# Binder swaps against a DUF177 domain-containing protein

The target is a DUF177 domain-containing protein from a Poribacteria bacterium.

Target sequence: MRLNSENLRFRLKEIEDNGARDFYFSCRYEDLELFFDDVKFVNPIEVHLRAFRQGEEVYARIEAKFKVIQECRRCLEPFERELTAKFEIQYKPIKEGETVDEFEDEAQGISRYRNEVIDIAEDLRKYIVLEIPLWPLCDENCKGLCPYCGGNRNVVECDCEERERMKSSKFAILAQLLGKQEG

Starting minibinder: MISIKTLFKMLEIIMVDVVPKGYKKIRKIIQEAKDIVQDDDISPEEKEEVIEELKEELKEVAKSLDPEKKEKVNKLIDKIFEALKKQVKEEK

Computed backbone of the complex, before any changes:
Amino acid sequence: MRLNSENLRFRLKEIEDNGARDFYFSCRYEDLELFFDDVKFVNPIEVHLRAFRQGEEVYARIEAKFKVIQECRRCLEPFERELTAKFEIQYKPIKEGETVDEFEDEAQGISRYRNEVIDIAEDLRKYIVLEIPLWPLCDENCKGLCPYCGGNRNVVECDCEERERMKSSKFAILAQLLGKQEG
Amino acid sequence: MISIKTLFKMLEIIMVDVVPKGYKKIRKIIQEAKDIVQDDDISPEEKEEVIEELKEELKEVAKSLDPEKKEKVNKLIDKIFEALKKQVKEEK
């Protein structure tokens, strides 16, 4: 995958051995190729990385804050929400001719780097996508659509349910007995 | 031993790069299977059926990949499902 990751890199030597350092990145969703049919990203993506170095290994705690626009699963209206992806990666070097067990690396949260350059773009993309809700709600208490007319109950009031209730109520029975008045 | 939660997370990660256009559908299928496998009220036999159905679905999706990526993805899928089946069998 060819990501535009020029601004999502740091060198191992930027962190003292046995030391820690904070990195702050800002990128665009286009840089991470975040193009999906049902989710629209809003720039920018703000990233905070706290790195802990031990030798050639870097343990990174990463927090990405970003906004998306999705359709509410109940009322179908587009809405914007802020999301935070928090994840941890252990960055380890890989040398020429060395083979790695990709299954074990994935299971342990290990990513490999070359030439003393740690590039976080691929990990960032993956964990951002994992944070996107599958069943988005604009509000936890969203009222949804009327099953009879399809109106959005959060912004309009319809009487479809009331009319159905009145058909089975004592008032409906009484009104039927008095139907001579209405015709 | 790698946890069931970690194994399903690995599946989601692998599939992010496989099917960008169909990713929402694939994530939903993976989540539904995860919920079933993690439900203590569901029998090990039913869990094994869900695991096998998920494996078949993901391998079918992977058929559309470039030959280079297809081999790598299939190897990872096989290893993950082998581990999932082991965990479900140990519940018996």
């Amino acid at each position: 995958m060819r990501l535009n990751s020029e601004n999502l890199r740091f060198r191992l030597k930027e962190i003292e051995d046995n030391g820690a350092r904070d990195f702050y990145f800002s990128c665009r969703y286009e840089d991470l190729e975040l193009f999906f049919d049902d989710v629209k990203f809003v720039n920018p993506i703000e990233v905070h990385l706290r790195a802990f170095r031990q030798g050639e290994e870097v343990y990174a705690r990463i927090e990405a804050k970003f906004k998306v626009i999705q359709e509410c699963r109940r009322c179908l209206e587009p809405f914007e929400r802020e999301l935070t992806a928090k994840f941890e990666i252990q960055y380890k070097p890989i040398k020429e001719g060395e083979t790695v067990d990709e299954f074990e690396d994935e299971a342990q949260g290990i990513s490999r780097y070359r030439n003393e350059v740690i590039d976080i773009a691929e990990d960032l993309r993956k964990y951002i996508v994992l944070e996107i809700p599958l069943w988005p709600l604009c509000d936890e208490n969203c009222k949804g659509l009327c099953p009879y007319c399809g109106g959005n109950r959060n912004v309009v009031e319809c009487d479809c349910e009331e009319r159905e209730r009145m058909k089975s109520s004592k008032f409906a029975i009484l009104a039927q007995l008095l139907g001579k008045q209405e015709g | 031993m790698i946890s069931i939660k970690t194994l399903f997370k690995m599946l989601e990660i692998i599939m992010v790069d496989v099917v960008p256009k169909g990713y929402k559908k694939i994530r939903k299928i993976i989540q539904e299977a995860k919920d079933i496998v993690q439900d203590d009220d569901i029998s090990p036999e039913e869990k094994e059926e869900v695991i096998e159905e998920l494996k078949e679905e993901l391998k079918e999706v992977a058929k559309s990949l470039d030959p280079e990526k297809k081999e790598k993805v299939n190897k990872l899928i096989d290893k993950i499902f082998e581990a999932l089946k082991k965990q479900v069998k140990e519940e018996k």

All structures and effects here are computer predictions, and none has been checked by experiment.

## D17E+R27D+K72E

D17E+R27D+K72E is predicted to be strongly deleterious relative to the template, meaning the best design so far, here the starting binder. In the template, R27 on helix 2 hydrogen-bonds to the backbone of target V129, L130 and I132, while D17 and K72 form salt bridges with target R125 and E102. The mutant cannot be placed reliably on the target. An aspartate side chain cannot donate those hydrogen bonds, making R27D a likely culprit, though it is not tested alone.

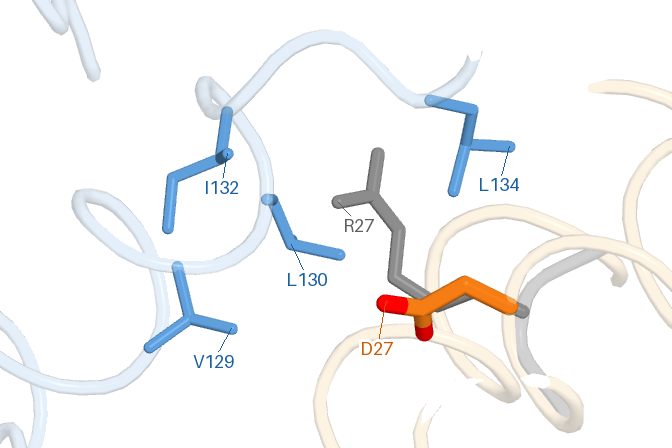
R27D overlaid on the template's pose near target V129, L130, I132 and L134, with the old side chain gray, the new one orange and target residues blue. Here and below, any dashes link polar atoms that lie close in one sampled model; the discussion ignores those that don't recur across predictions.

## K28Q

K28Q is expected to help, and this mutant becomes the template. The lysine on helix 2 simply rests against target L134 and W135. Glutamine keeps the W135 contact and adds a hydrogen bond to the L134 backbone, which probably explains the gain: an amide is a good partner for an exposed peptide group in a loop.

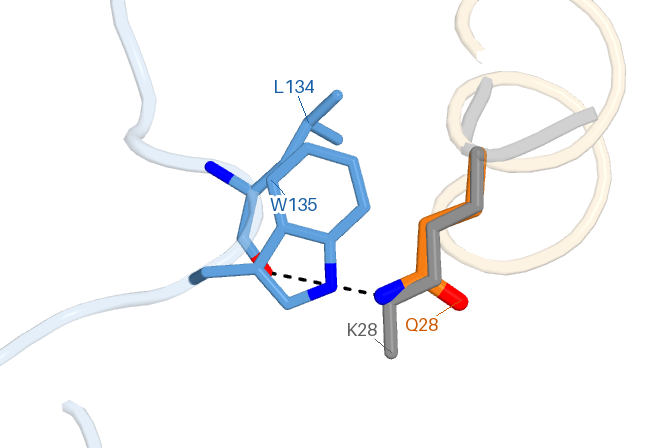
K28Q beside target L134 and W135.

## K70E

K70E comes out neutral in the prediction and is not kept. Neither side chain at this helix 4 position makes lasting contact with the target, so the charge reversal has little to disturb.

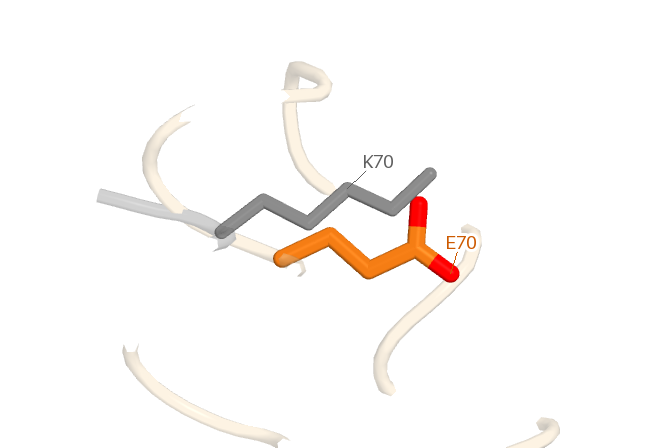
K70E, with no target residue near enough to draw.

## L7E+D17T+L76A

Together, L7E+D17T+L76A are expected to hurt badly. Binder L7 on helix 1 and L76 on helix 4 both lie against target F103, and binder D17 pairs with target R125. No dependable binding arrangement emerges for the mutant. Putting a charge beside the phenyl ring, shrinking another of its neighbors and removing a salt bridge could each contribute.

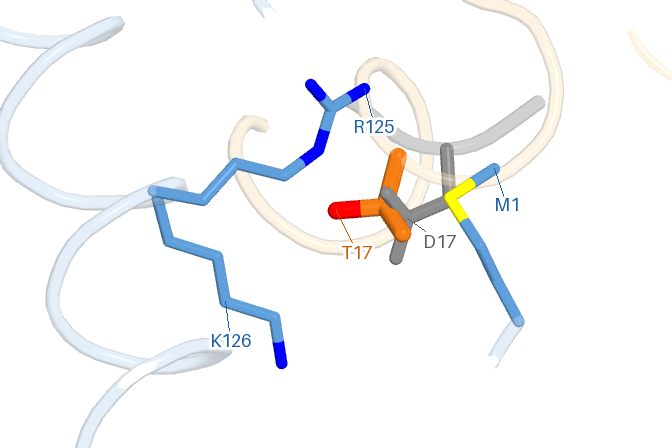
D17T overlaid on the template's pose, near target M1, R125 and K126.

## I2L+Q28L+I80V

I2L+Q28L+I80V is predicted to be deleterious. Binder I2, in the N-terminal loop, and I80, on helix 4, both touch target F103, and neither replacement does. Binder L28 still lies against target L134 and W135 but cannot form glutamine's hydrogen bond. The cost may come from thinner packing, the missing bond or both.

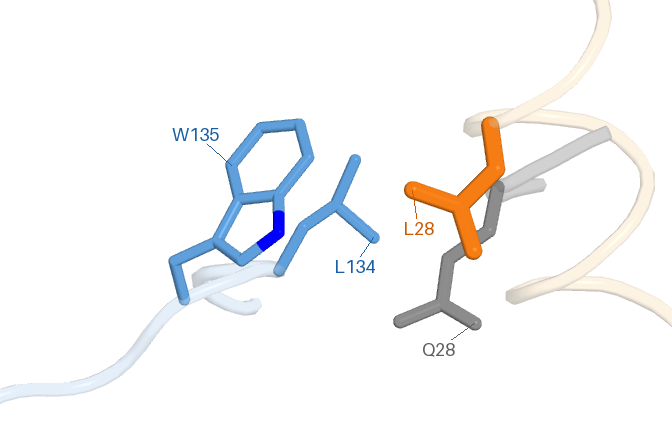
Q28L next to target L134 and W135.

## T6R+I13K+L76M

T6R+I13K+L76M is predicted to be beneficial, and all three swaps join the template. On helix 1, T6 only grazes target A107, whereas arginine hydrogen-bonds to the backbone of target E106 and A107. Binder I13 sits against target K126 and L130; lysine keeps the L130 contact and adds a salt bridge to target E106 and a hydrogen bond to Y127. Binder M76 covers target E102 and F103 as leucine does. The new polar links are a plausible source of the gain, but the swaps arrive together.

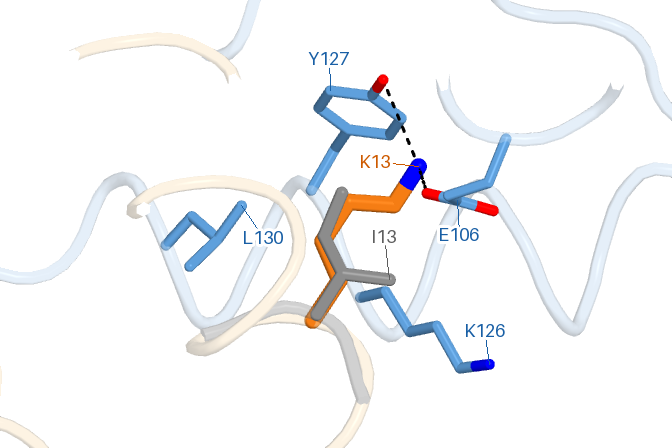
I13K among target E106, K126, Y127 and L130.

## E12L+Y23V+I80Y

The prediction for E12L+Y23V+I80Y is strongly deleterious. In the template, E12 touches target L130, Y23 on helix 2 spans target F36 and V129, and I80 meets target F103. The mutant's placement is too uncertain to read new contacts from. Valine may be too short for its patch, or tyrosine too bulky for its own.

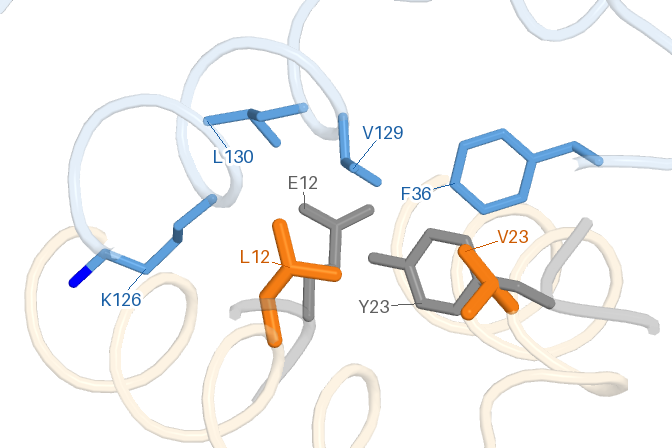
Y23V and E12L with target F36, K126, V129 and L130.

## K13V

On its own, K13V is expected to hurt a great deal. Valine touches target K126 and L130, but the salt bridge to target E106 and the hydrogen bond to Y127 are gone. A small hydrophobic side chain apparently cannot stand in for lysine's reach and charge.

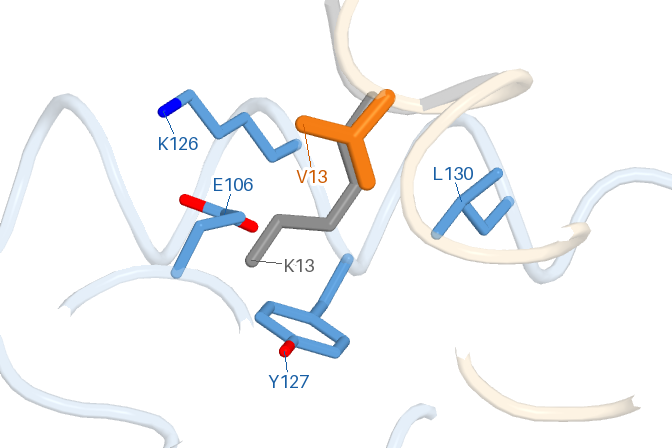
K13V facing target E106, K126, Y127 and L130.

## K13Y

K13Y is also predicted to be strongly deleterious. Tyrosine is long enough to contact target E106, K126, Y127 and L130, yet it makes neither of lysine's polar links. Read with the valine result, this suggests that the site rewards a positive charge more than filled space.

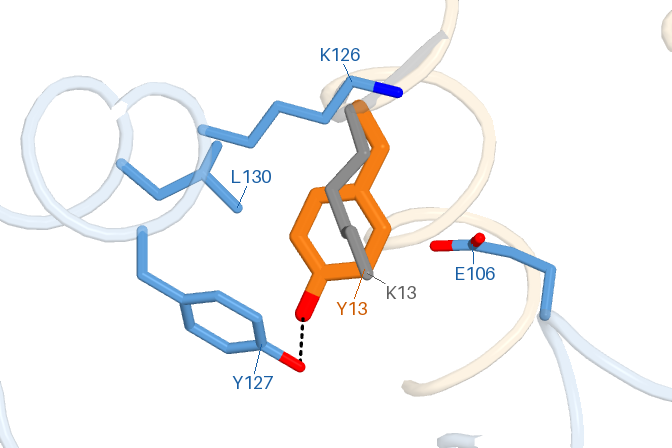
K13Y amid target E106, K126, Y127 and L130.

## K9W+G22R+K72L

K9W+G22R+K72L is expected to hurt. On helix 1, K9 leans on target L130, while tryptophan lies against target Y127, and binder K13 loses its hydrogen bond to that residue. Loop residue G22 and helix 4 residue K72 only skim the target, and their replacements make no lasting contact. Binder L7 also leaves target F103, although V16, D17 and P20 of the binder gain contacts. The bulky indole may shift helix 1, but the contacts give no clear cause.

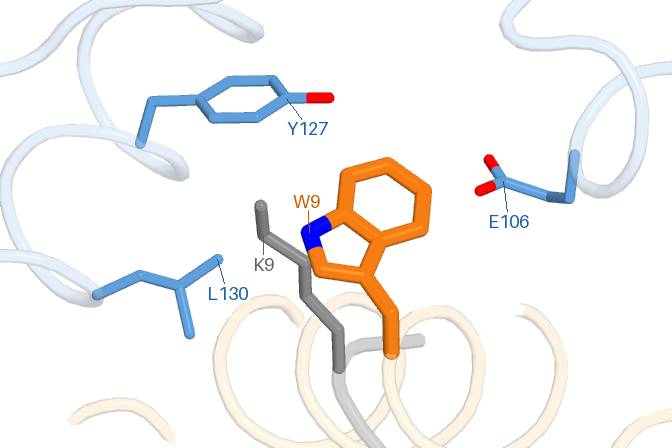
K9W near target E106, Y127 and L130.

## D66P

No real change is predicted for D66P, so the template keeps its aspartate. Neither residue engages the target, and this binder loop appears to tolerate proline's restricted backbone.

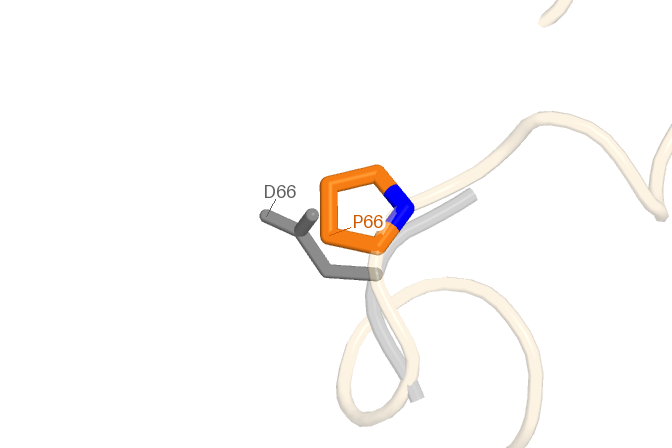
D66P, with no target residue within drawing range.

## R6V+K13I+G22K

The combination R6V+K13I+G22K is predicted to be deleterious. Binder V6 touches target A107 without arginine's backbone hydrogen bonds, and I13 touches target E106 without a salt bridge. Binder K22 finds no steady partner, and K79 loses its salt bridge to target D101. Trading polar links for plain packing on helix 1 is the likely problem.

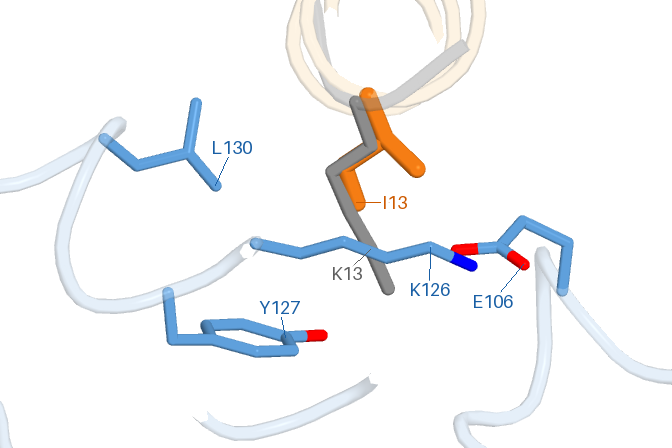
K13I alongside target E106, K126, Y127 and L130.

## K72A

K72A is predicted to be neutral and is not carried forward. Although this lysine pairs with target E102 in the starting binder, it only brushes it in the current template. Alanine gives up that contact, and binder D17 drifts from target M1, with no evident cost.

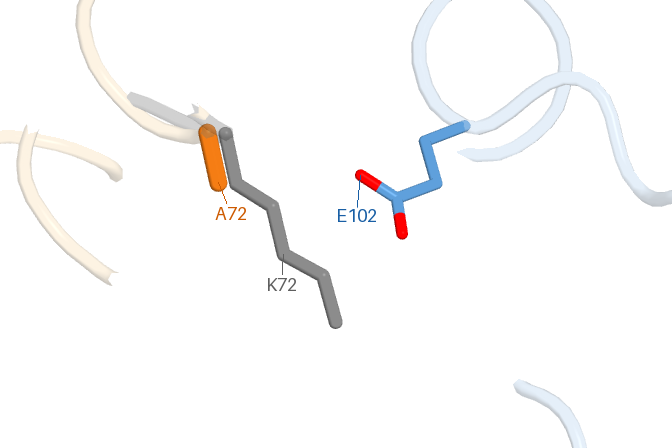
K72A near target E102.

## K9L+P20E+Y23M

K9L+P20E+Y23M is expected to help and becomes the new template. Binder M23 covers target F36 and V129 as tyrosine does, L9 only grazes target Y127 and L130, and E20 in the loop loses proline's faint contact with target F36.

The new contacts appear elsewhere: binder V16 and K24 gain backbone hydrogen bonds with target R125 and D38, and binder R27 settles against target V129. Meanwhile, binder K13 loses its hydrogen bond to target Y127 and its contact with L130, and binder K79 loses its salt bridge to target D101. A flexible methionine may let the helices seat better, but no single swap can take the credit.

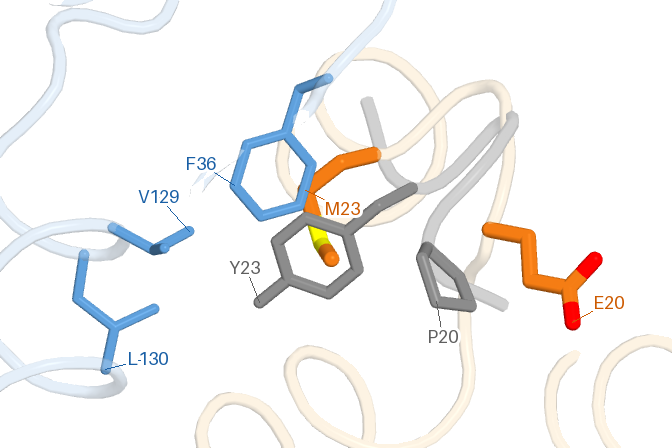
Y23M and P20E with target F36, V129 and L130.

## R6L+M76Q+K79W

R6L+M76Q+K79W is expected to hurt severely. Binder L6 still touches target A107 but forfeits the hydrogen bonds to the target backbone. The more polar Q76 lets go of target E102 and F103, and binder I2 also leaves F103, while W79 touches that ring as lysine does. Binder K13 regains its hydrogen bond to target Y127, which evidently cannot offset the losses.

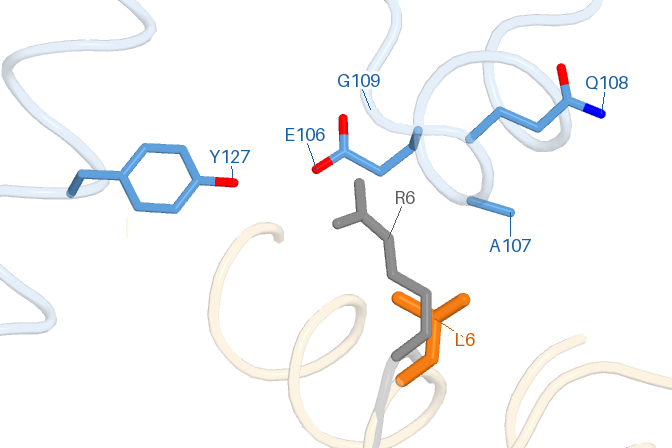
R6L beside target E106, A107, Q108, G109 and Y127.

## R27F

A deleterious effect is predicted for R27F. Phenylalanine preserves packing against target L130 and L134 but cannot hydrogen-bond to the backbone of target V129, L130 and I132. A target helix ends here, and such ends typically expose carbonyl oxygens, which would explain the preference for arginine.

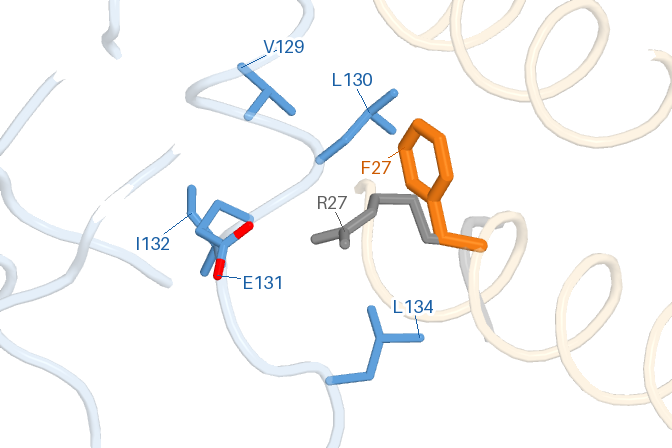
R27F against target V129, L130, E131, I132 and L134.

## I2R+V16F+A83I

I2R+V16F+A83I is predicted to be highly deleterious. Binder R2 trades packing on target F103 and A107 for a salt bridge to E104, while I83 on helix 4 makes fuller contact with target F103. On helix 1, F16 loses valine's backbone hydrogen bond with target R125 and its contact with L130. Binder K13 and M23 shed contacts too, hinting that the large ring wedges the surfaces apart, though its effect is not isolated.

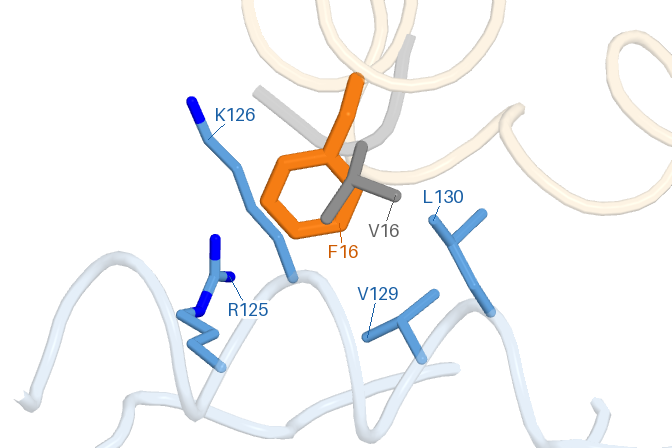
V16F among target R125, K126, V129 and L130.

## E12I+K21M+M23L

E12I+K21M+M23L is expected to hurt considerably. Binder I12 still meets target L130, L23 still meets target F36 and V129, and M21 in the loop loses only a glancing contact with target D37. Elsewhere, binder K24 loses its backbone hydrogen bond with target D38 and K13 leaves target Y127, while L9 closes on target L130. These modest shifts do not fully explain so large a drop.

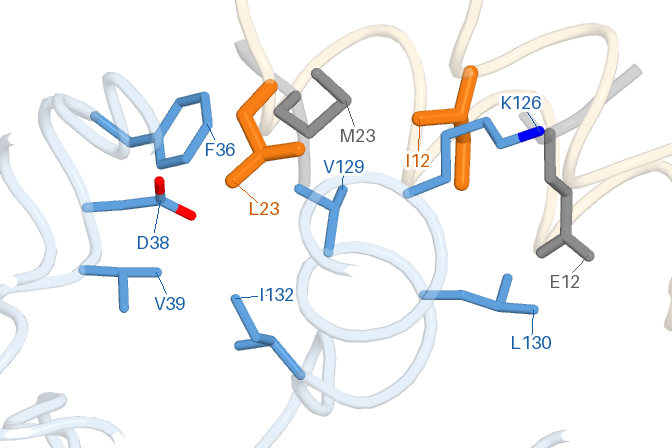
M23L and E12I with nearby target residues, including F36, D38, V129 and L130.

## The final design

The best design overall carries T6R+K9L+I13K+P20E+Y23M+K28Q+L76M. Its interface is modelled with confidence and is predicted to be far better than the starting one.

Final sequence: MISIKRLFLMLEKIMVDVVEKGMKKIRQIIQEAKDIVQDDDISPEEKEEVIEELKEELKEVAKSLDPEKKEKVNKMIDKIFEALKKQVKEEK

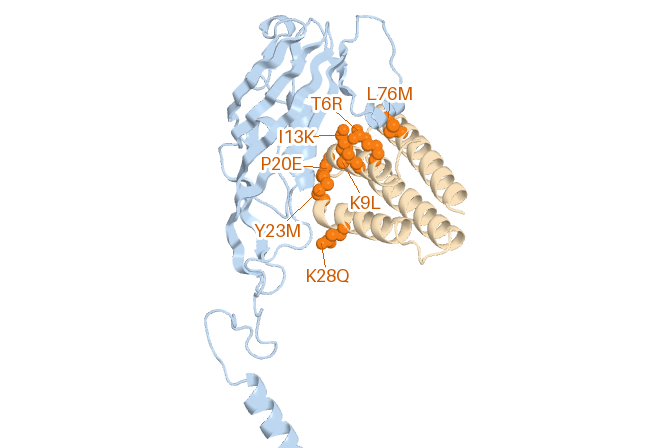
The final complex, with the target pale blue, the binder pale orange and side chains that differ from the start as orange spheres.

## What this target wants from a binder

The predictions favor polar side chains that reach specific partners. Single swaps give the clearest evidence: lysine at binder position 13 for target E106, arginine at 27 for the backbone of target V129, L130 and I132, and glutamine at 28 for the backbone of target L134. Arginine at 6, bonded to the backbone of target E106 and A107, fits the pattern but is only tested in combination. The same goes for binder D17, which ends up paired with target K126.

Around these links, the favored design covers two hydrophobic patches. Binder I2, M10, M76, K79 and I80 surround target F103, while a compact V16 and a flexible M23 together cover target F36, V129 and L130.

The predictions argue against replacing binder K13 or R27 with hydrophobic or aromatic residues, even ones that retain packing. Less directly, they disfavor smaller or more polar side chains around target F103 and added bulk at binder positions 16 and 80. The single swaps at binder positions 66, 70 and 72 make little predicted difference.